# Redesigning a Minibinder for a Locust Glutathione S-Transferase-like Protein

The target is glutathione S-transferase-like isoform X1 from the desert locust, *Schistocerca gregaria*; the chain shown may be one domain of it.

Target sequence: MQEATPFGQLPVLEIDEKKTWQSHAICRYLGKQMGLAGANDWENLQIDMAADTISDIRMKMVSPAHETDETLKQKKKAAVINESLPFLLPRLDKMVKENGGYLANSKLSWADLYFVALIDYLKAIIGFDITKGYSNLAALEKTVLEIPAVE

Starting binder sequence: GVRLVVTEDDDGNAVVDYTVRDDDTGEAETRRVTLGPLTPANPEVIIMASTIRRIARVVHAEQRARQ

A model of the two together, with the target as the first chain:
Amino acid sequence: MQEATPFGQLPVLEIDEKKTWQSHAICRYLGKQMGLAGANDWENLQIDMAADTISDIRMKMVSPAHETDETLKQKKKAAVINESLPFLLPRLDKMVKENGGYLANSKLSWADLYFVALIDYLKAIIGFDITKGYSNLAALEKTVLEIPAVE
Amino acid sequence: GVRLVVTEDDDGNAVVDYTVRDDDTGEAETRRVTLGPLTPANPEVIIMASTIRRIARVVHAEQRARQ
Repeated sequence: MQEATPFGQLPVLEIDEKKTWQSHAICRYLGKQMGLAGANDWENLQIDMAADTISDIRMKMVSPAHETDETLKQKKKAAVINESLPFLLPRLDKMVKENGGYLANSKLSWADLYFVALIDYLKAIIGFDITKGYSNLAALEKTVLEIPAVE
Repeated sequence: GVRLVVTEDDDGNAVVDYTVRDDDTGEAETRRVTLGPLTPANPEVIIMASTIRRIARVVHAEQRARQ
């Protein structure tokens, strides 16, 4: 029994990388339709670069959960905490600092909303706050969370 | 106005409905994208759905402020 999907059925790990590319395309498209993309190709490049970094963090943070060997799982978790995050998070924090509190172009874009969606997921599912120790990232989260909600 | 909604269908898939408007005719058309299963094996789908819900919040709040 196999349910048809727009993207087909593939092994989870291979699909995760393919779905990252497709997810960015969908979010970019909806961002453009909804006024949350860049004003030109250069601005959209900046947004895409931020989104790629966010996706690198996501892939690193969720990778250990797919590992069934407990020893290897713990090694992957340690590598994420001690190597991947100290490499990726300062770069993202600097982007926010250099862009007036947003990830790109000194204004709100779909990449900022993607980042906060990732933060929420990591806190709820993995129990890890990637903004801890990064004041610009924490400020961006607060900015997004303070956007008025739809009733 | 613009509508953007994320739902879950009977099979457990995240589905996005959104409105596009033809500027020439003024007619609104709803389009649909299926994101995929909302399961722990698909964190990308979960995060993408959450991202789109946040986009919707921003858009709908802006629409409400203009009305």

Structures and outcomes alike were computed here; nothing was measured in an assay.

## Mutant 1: L4M and E44M

The parent sequence, meaning the best design so far, was at this point the starting binder. Its Leu4, on the first strand, lay against the target's Met34. Its Glu44, near the start of the helix, formed a salt bridge with the target's Arg58, hydrogen-bonded to Ser23 and touched Lys19, though the target's acidic Asp16 was close by.

Together, L4M and E44M were likely a setback by the model's prediction, and the parent sequence stayed in place. Met4 kept Met34 and added the target's Leu30. Met44 still touched Lys19 and Arg58, but an uncharged side chain cannot form a salt bridge, which may be why the mutant suffered.

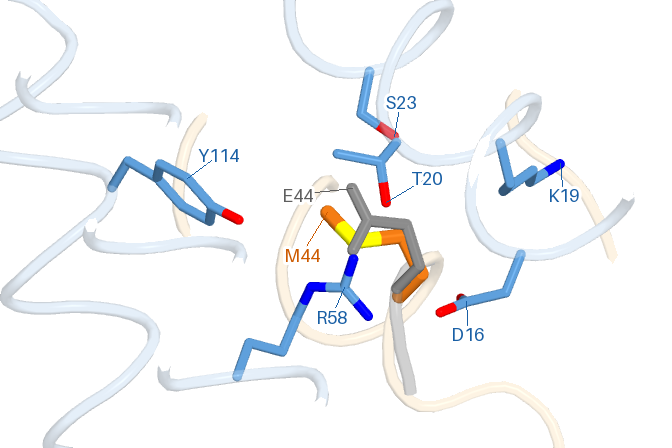
Close-up of E44M, with the old side chain in gray, the new one in orange and the target's Asp16, Lys19, Ser23 and Arg58 in blue. Throughout, dashed lines are the polar contacts of just the one model drawn; some don't hold up in repeat predictions, and the text doesn't count them.

## Mutant 2: Y18L, G36P, A41G and R54Y

Tyr18, on the second strand, hydrogen-bonded to the target's Tyr29 and packed against it and Leu30. Gly36 had no lasting contact, and Ala41 only grazed His66. Arg54, on the helix, lay along the target's Leu113 and Val116.

Here's my read on Y18L, G36P, A41G and R54Y: probably a large loss in affinity, so none was kept. Tyr54 reached further than Arg54, adding Ala117, Asp120, Val144 and Leu145 of the target, with a hydrogen bond to Asp120. But the binder shifted, Leu4 came away from Met34, and Leu18 touched Met34 instead of Tyr29 and Leu30. Losing the aromatic ring at position 18 may have contributed.

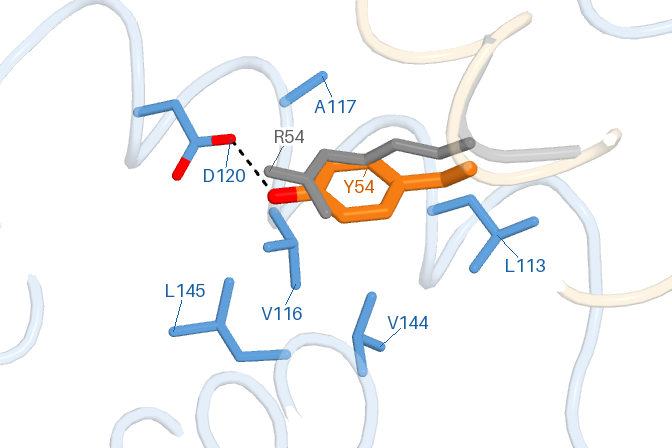
Close-up of R54Y beside the target's Leu113, Val116, Ala117, Asp120, Val144 and Leu145.

## Mutant 3: Y18L, I46F, R54Y and H60R

Two mutations returned, Y18L and R54Y, again replacing the tyrosine on the target's Tyr29 and the arginine on Leu113 and Val116. With them came I46F, on the helix where Ile46 met the target's Tyr121, and H60R, further along at a residue without steady contact.

The four mutations left the binder's predicted hold on the target, versus the parent sequence, looser, and they were dropped. Phe46 spread over Asp120, Tyr121, Ala124 and Ile125, and Tyr54 made the same broad contacts as before. On the strand side, however, Leu18 touched nothing steadily, and Val2 and Leu4 both left Met34. The helix's gains probably did not repay those losses.

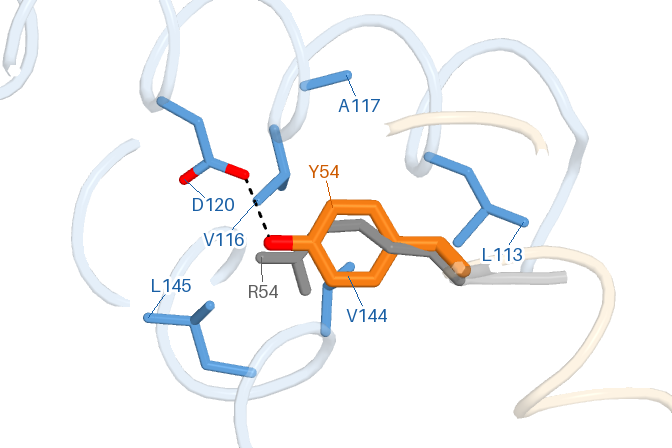
Close-up of R54Y with the target's Leu113, Val116, Ala117, Asp120, Val144 and Leu145.

## Mutant 4: M48A, I55M, V59E and H60R

All four mutations fell on the helix. Met48 covered the target's Ser23 and Ile26; Ile55 sat among Met34, Leu36 and Leu113; Val59 touched Met34; His60 had no steady partner.

It was through M48A, I55M, V59E and H60R that the binder was modified, and its predicted affinity for the target held steady. With no clear gain, the parent sequence was retained. Met55 kept its old neighbors and added the target's Cys27, Leu30 and Gly31, while Arg60 met Val150. Ala48 and Glu59 kept only glancing contact. The longer, flexible methionine may have offset what the smaller Ala48 and charged Glu59 gave up.

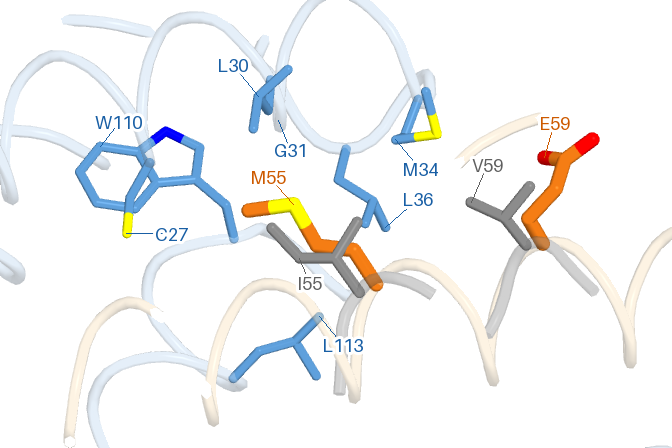
Close-up of I55M and V59E with the target's Cys27, Leu30, Gly31, Met34, Leu36 and Leu113.

## Mutant 5: N42L and I55V

Asn42, in the loop before the helix, hydrogen-bonded to the target's Lys19. Ile55 was again the residue packed among Met34, Leu36 and Leu113.

According to the structural model, N42L and I55V together strongly decreased binding to the target, and neither was carried forward. The model could not place this mutant reliably, so there are no new contacts to compare. Valine is smaller than isoleucine and would fill less of the space at position 55, while leucine cannot replace asparagine's hydrogen bond; either change could have mattered.

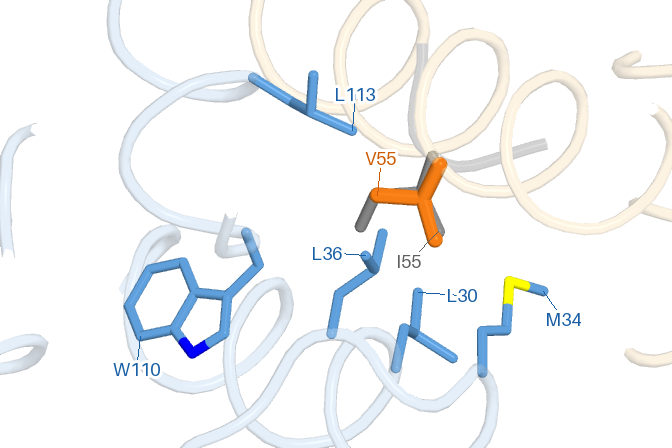
Close-up of I55V with the target's Leu30, Met34, Leu36 and Leu113.

## Mutant 6: P43D and R54Y

Pro43, at the start of the helix, touched the target's Val62 and Tyr121. Arg54 was still the residue lying on Leu113 and Val116.

The pair P43D and R54Y was likely an improvement in predicted binding, and both mutations entered the parent sequence. Asp43 kept both of Pro43's contacts and gained a salt bridge with the target's Arg58, a natural match of opposite charges. Tyr54 again spread from Leu113 to Leu145 and hydrogen-bonded to Asp120. Nearby, the binder's Arg57 now hydrogen-bonded to the backbone of Leu145 and Ile147, though Tyr18 lost its bond to Tyr29. Since Tyr54 had made similar contacts in two weaker mutants, it cannot be given sole credit.

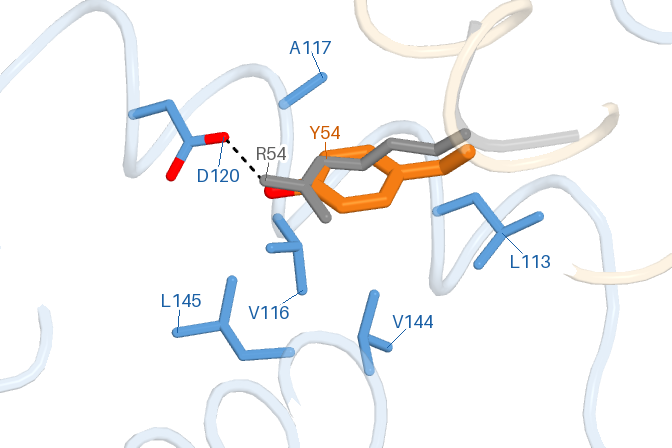
Close-up of R54Y with the target's Leu113, Val116, Ala117, Asp120, Val144 and Leu145.

## Mutant 7: V20T, G36V, N42D and T51Y

In the new parent sequence, Val20 on the second strand brushed the target's Tyr29 and Gln33, while Gly36 and Asn42 had no steady contact. Thr51, mid-helix, was tucked against Cys27, Leu113 and Tyr114.

Here's my read on V20T, G36V, N42D and T51Y: probably a large loss in affinity, and the parent sequence was unchanged. Yet Tyr51 kept all of threonine's contacts, added the target's Trp110 and hydrogen-bonded to the backbone of Cys27. Thr20 lost its faint touch, and Asp42 merely grazed Tyr121. These contacts do not explain so large a drop.

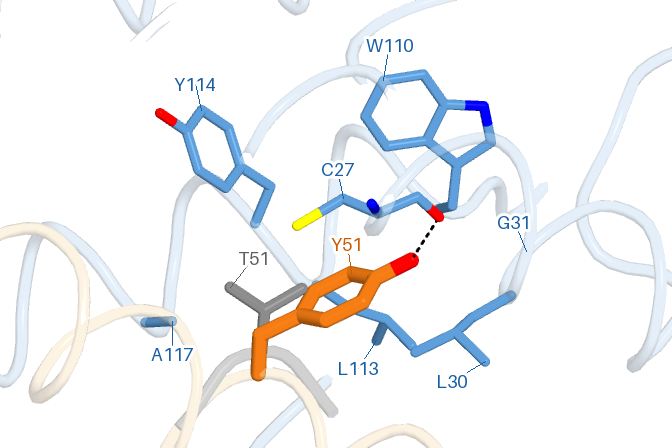
Close-up of T51Y with the target's Cys27, Trp110, Leu113 and Tyr114.

## Mutant 8: A41D, E44A, I55M and E62R

Ala41, in the loop, grazed the target's His66. Glu44 now hydrogen-bonded to Thr20 and Ser23 and touched Lys19. Ile55 still packed on Met34, Leu36 and Leu113, and Glu62, near the end of the helix, had no steady contact.

A41D, E44A, I55M and E62R left the binder's predicted hold on the target, versus the parent sequence, tighter, and all four were carried forward. Ala44 kept only Lys19, but Met55 gained Cys27, Leu30 and Gly31, and Arg62 hydrogen-bonded to the backbone of the target's Gly35. Tyr18 also regained its bond to Tyr29. The added reach of Met55 and Arg62 may have outweighed the loss at position 44, though the four were not separated.

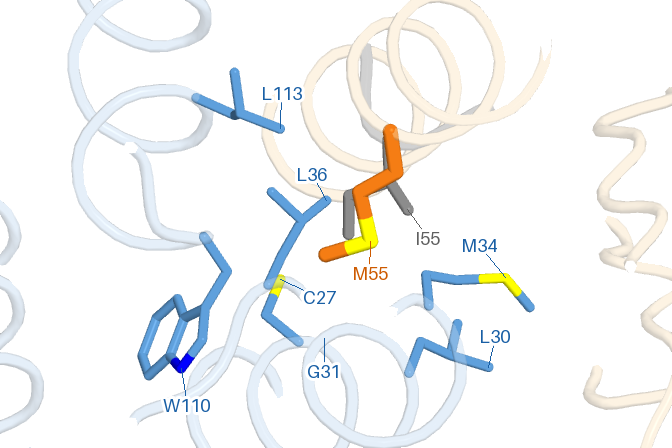
Close-up of I55M with the target's Cys27, Leu30, Gly31, Met34, Leu36 and Leu113.

## Mutant 9: R3K, L35F, A44F and M55L

Arg3, on the first strand, brushed the target's Met34, and Leu35, on the third, packed on Ile26. The recently acquired Ala44 touched Lys19, and Met55 spanned Cys27, Leu30, Gly31, Leu36 and Leu113.

It was through R3K, L35F, A44F and M55L that the binder was modified, and its predicted affinity for the target fell sharply. The mutations were discarded. Phe35 held Ile26, and Phe44 added Ser23 to Lys19. Leu55, however, no longer reached Cys27 or Gly31, perhaps because leucine is shorter than methionine.

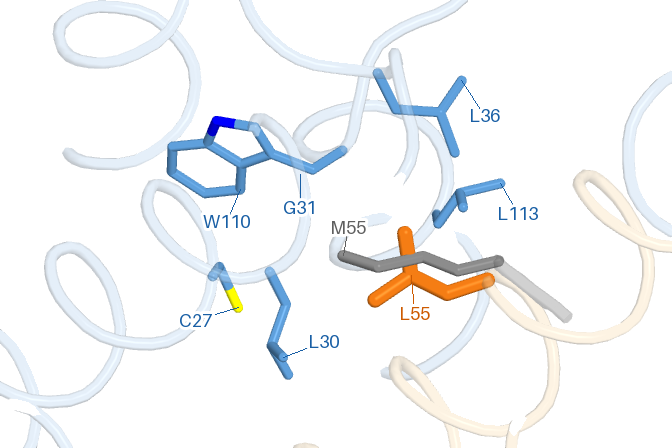
Close-up of M55L with the target's Cys27, Leu30, Gly31, Leu36 and Leu113.

## Mutant 10: T51V and R62S

Thr51 packed on the target's Cys27, Leu113 and Tyr114, and Arg62 hydrogen-bonded to the backbone of Gly35.

According to the structural model, T51V and R62S together decreased binding to the target, so the parent sequence kept both original residues. Val51 made the same contacts as threonine. Ser62 made none that lasted, probably because it is too short to reach where arginine did. That lost bond is the visible difference, but valine's lack of a hydroxyl may also have counted.

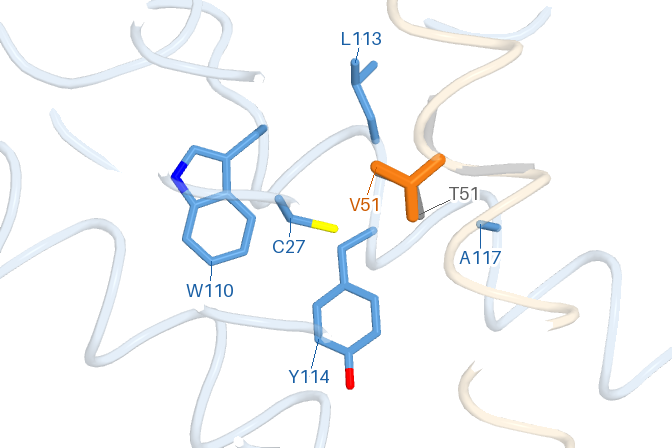
Close-up of T51V with the target's Cys27, Leu113 and Tyr114.

## Mutant 11: T51I, Y54H, V59Y and H60L

This set ran along the helix. Thr51 sat on Cys27, Leu113 and Tyr114; Tyr54 spread over Leu113, Val116, Ala117, Val144 and Leu145 and hydrogen-bonded to Asp120; Val59 touched Met34; and His60 touched Val150.

T51I, Y54H, V59Y and H60L were likely a severe setback in predicted binding, and none was kept. The binder shifted. His54 retained the bond to Asp120 but lost Ala117, Val144 and Leu145, as might be expected of a smaller ring. Leu60 lost its contact, and the binder's Asp43 came near the target's Glu17, a pairing of like charges.

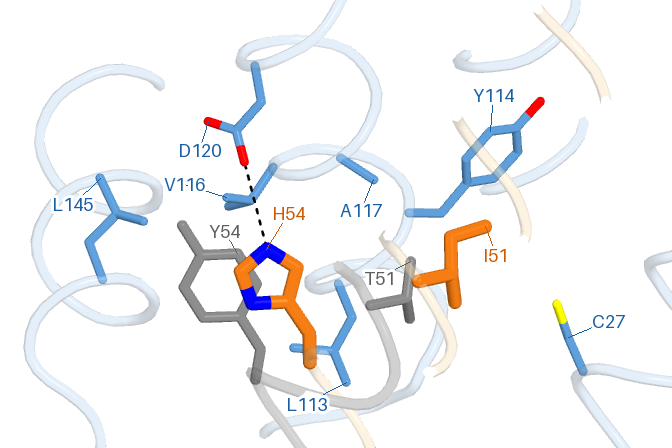
Close-up of Y54H and T51I with the target's Cys27, Leu113, Tyr114, Val116, Ala117, Asp120 and Leu145.

## Mutant 12: V20L, L35V, M48I and T51I

Val20 brushed the target's Tyr29 and Gln33, Leu35 packed on Ile26, Met48 covered Ser23 and Ile26, and Thr51 held its usual three neighbors.

Here's my read on V20L, L35V, M48I and T51I: probably a large loss in affinity, leaving the parent sequence untouched. Ile48 kept both of methionine's contacts. Ile51 exchanged Leu113 for Ala117, and Val35 barely reached Ile26, probably because it is smaller than leucine. Elsewhere Tyr18 stopped packing on Tyr29, and Ile47 left Leu118.

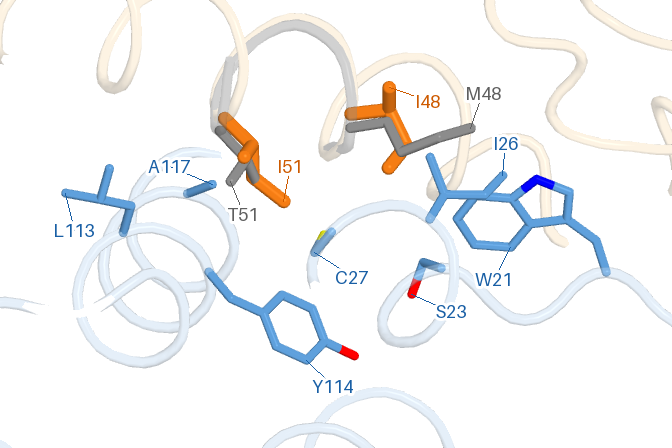
Close-up of T51I and M48I with the target's Ser23, Ile26, Cys27, Leu113, Tyr114 and Ala117.

## Mutant 13: V2I, L4E, Y18I and V58S

Val2 and Leu4 both rested on the target's Met34. Tyr18 hydrogen-bonded to Tyr29 and touched Leu30 and Met34. Val58, on the helix, was surrounded by Leu36, Leu108, Leu113 and Ile147.

V2I, L4E, Y18I and V58S left the binder's predicted hold on the target, versus the parent sequence, much looser, and all were rejected. Ile2 and Glu4 lost Met34, Ile18 kept only Leu30, and Ser58 merely grazed its former neighbors. A small polar serine among greasy side chains is a plausible part of the cause.

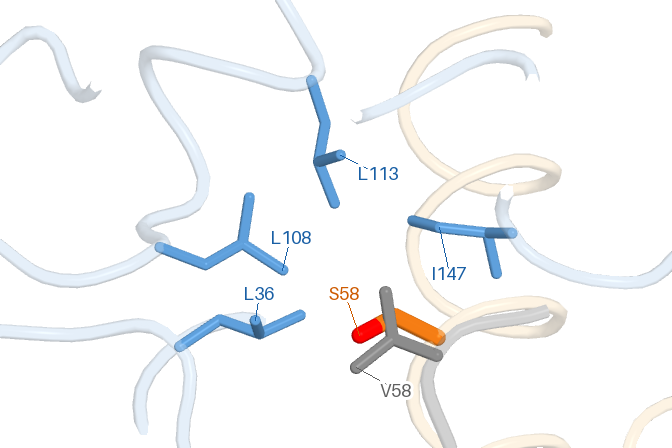
Close-up of V58S with the target's Leu36, Leu108, Leu113 and Ile147.

## Mutant 14: V16H and I47Q

Val16, on the second strand, scarcely met the target's Leu30. Ile47, on the helix, was far more engaged, packing on Arg58, Tyr114, Ala117, Leu118 and Tyr121.

It was through V16H and I47Q that the binder was modified, and its predicted affinity for the target fell steeply. The parent sequence remained. Gln47 gained hydrogen bonds to Arg58 and to the backbone of Tyr114 but lost Tyr121. The binder shifted, and Val2 and Tyr18 lost their contacts with Met34 and Tyr29. Polar glutamine probably suited this mostly greasy surface less well than isoleucine.

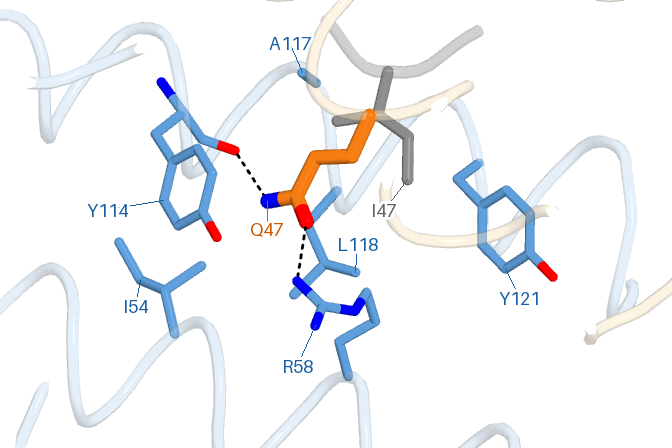
Close-up of I47Q with the target's Arg58, Tyr114, Ala117, Leu118 and Tyr121.

## Mutant 15: P40L and T51I

Pro40, in the loop before the helix, just brushed the target's Tyr121. Thr51 was in its usual place against Cys27, Leu113 and Tyr114.

According to the structural model, P40L and T51I together greatly decreased binding to the target, and neither was adopted. Both new residues kept the old contacts. The losses were elsewhere: Ile47 left Leu118, Met55 left Gly31 and Val58 left Ile147. Why these two mutations should cause that is not clear from the contacts.

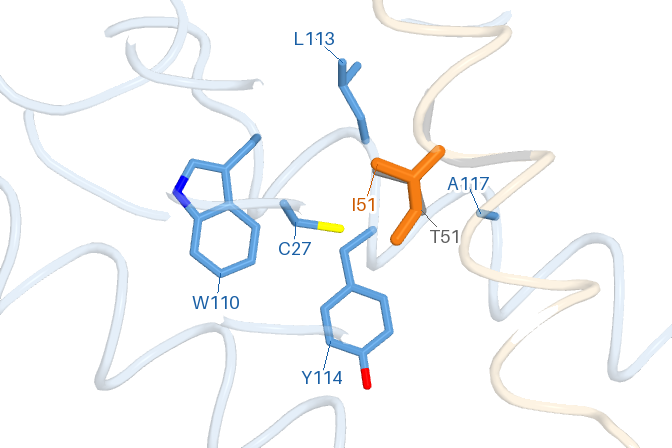
Close-up of T51I with the target's Cys27, Leu113 and Tyr114.

## Mutant 16: M48I, S50I, Y54I and R57W

Met48 covered the target's Ser23 and Ile26, Ser50 touched Ala117, and Tyr54 held its broad patch and its bond to Asp120. Arg57 hydrogen-bonded to the backbone of Leu145 and Ile147 and lay along Ile147, Pro148, Ala149 and Val150.

M48I, S50I, Y54I and R57W were likely a major setback in predicted binding, and the parent sequence stood. No dependable placement emerged, so the new contacts are unknown. Isoleucine's side chain cannot hydrogen-bond as Tyr54 did, which may be one factor among the four.

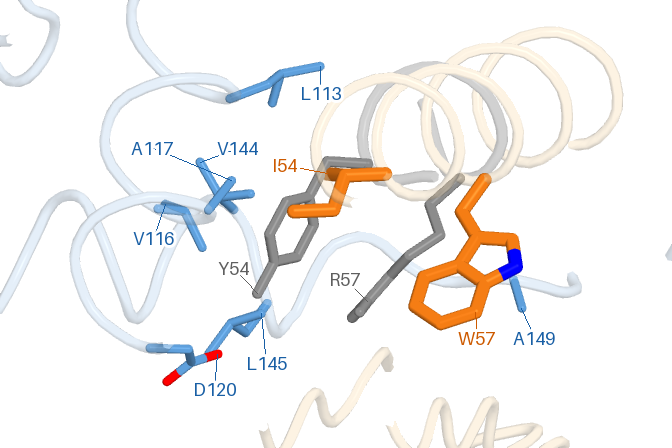
Close-up of Y54I and R57W with the target's Leu113, Val116, Ala117, Asp120, Val144, Leu145 and Ala149.

## Mutant 17: L4H, N42E, I46M and R64H

Leu4 rested on the target's Met34, Asn42 brushed Lys19, Ile46 packed on Tyr121, and Arg64, near the end of the helix, grazed Pro148.

Here's my read on L4H, N42E, I46M and R64H: probably a large loss in affinity, so the mutations went no further. Met46 held on to Tyr121, but His4, Glu42 and His64 had no steady contact. Tyr18 lost Tyr29, and Ala44 lost Lys19. Replacing greasy Leu4 with a more polar histidine may have weakened the strand's side of the interface.

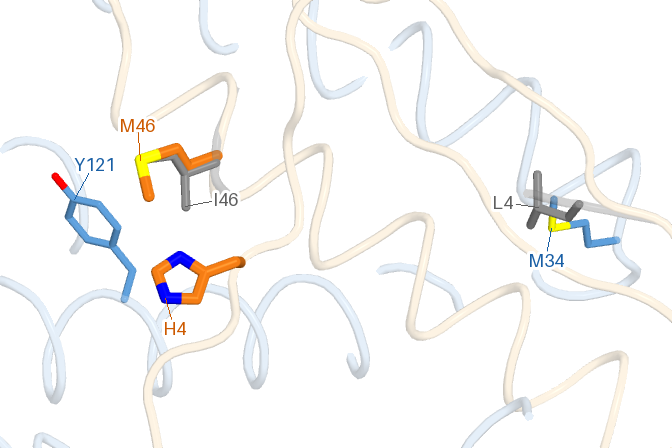
Close-up of I46M and L4H with the target's Met34 and Tyr121.

## Mutant 18: N42T and I46K

The same two helix-start neighbors changed again: Asn42, brushing the target's Lys19, and Ile46, packed on Tyr121.

N42T and I46K left the binder's predicted hold on the target, versus the parent sequence, far looser, and both were set aside. Thr42 lost Lys19, Lys46 barely met Tyr121, and Val58 came away from Ile147. A charged, flexible lysine is probably a poorer partner for that aromatic ring than a compact greasy residue.

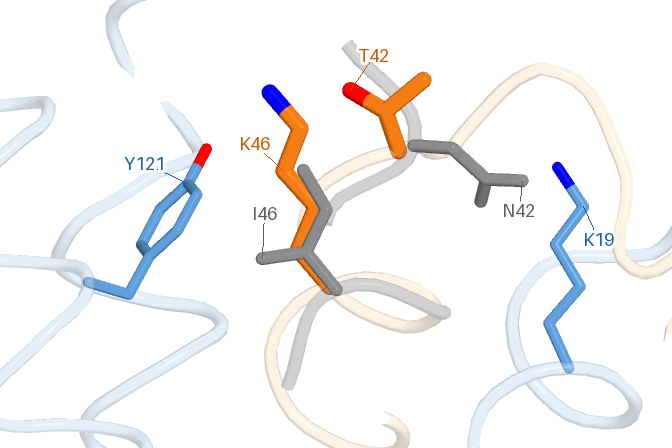
Close-up of I46K and N42T with the target's Lys19 and Tyr121.

## Mutant 19: V20H, Y54I, A56R and R57I

Val20 brushed the target's Tyr29 and Gln33, and Ala56 grazed Val150. Tyr54 and Arg57 were the main contacts at stake, one bonded to Asp120, the other to the backbone of Leu145 and Ile147.

It was through V20H, Y54I, A56R and R57I that the binder was modified, and its predicted affinity for the target dropped markedly. The parent sequence was kept. Ile54 lost Asp120, Val144 and Leu145, while Ile57 only grazed Pro148 and Ala149. Isoleucine's side chain cannot form either residue's hydrogen bonds, a likely contributor.

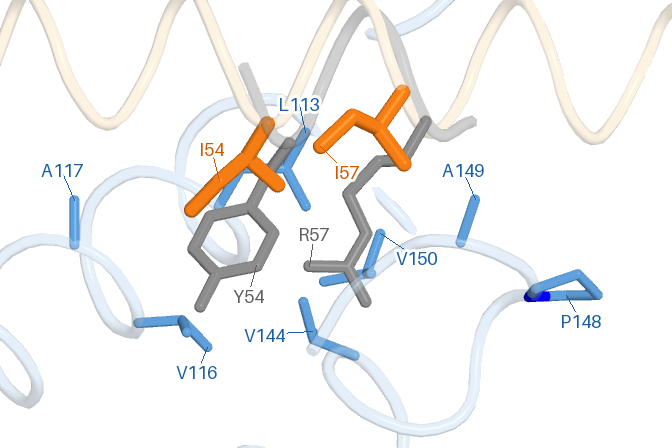
Close-up of Y54I and R57I with the target's Leu113, Val116, Ala117, Val144, Pro148, Ala149 and Val150.

## The best design

Mutant 8 was the overall best, predicted to bind better than the starting design. It carries A41D, P43D, E44A, R54Y, I55M and E62R.

Final binder sequence: GVRLVVTEDDDGNAVVDYTVRDDDTGEAETRRVTLGPLTPDNDAVIIMASTIRYMARVVHARQRARQ

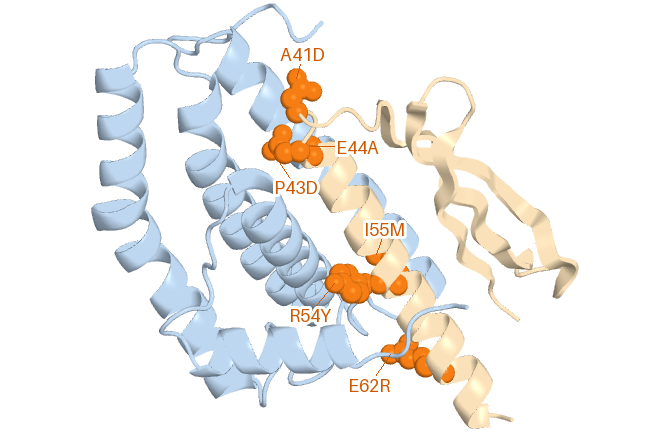
The whole final complex, with the target in pale blue, the binder in pale orange and the side chains that differ from the start as orange spheres.

## What this target wants from a binder

The predictions favor a helix with a greasy face and polar residues at selected points. Ile46, Ile47, Met55 and Val58 cover a surface that includes the target's Tyr121, Ala117, Leu113 and Leu36. Polar replacements at 46, 47 and 58 all came in much weaker mutants. At 55, methionine appeared in a neutral and an improved mutant, valine and leucine only in poor ones.

Around that face, Asp43 suits the target's Arg58, Tyr54 combines broad packing with a bond to Asp120, and Arg57 and Arg62 reach backbone on the target. Tyrosine at 54 still failed in some company, so it helps only in the right setting. Thr51 is best left alone: tyrosine, valine and isoleucine all came in weaker mutants, even where contacts survived. On the strands, Leu4 and Tyr18 deserve keeping for Met34 and Tyr29.

Position 44 needs no large side chain: alanine was in the best design, while methionine and phenylalanine appeared in weaker ones. Position 48 may tolerate alanine, which came in a neutral mutant. Because every mutant combined mutations, these remain preferences, not isolated effects.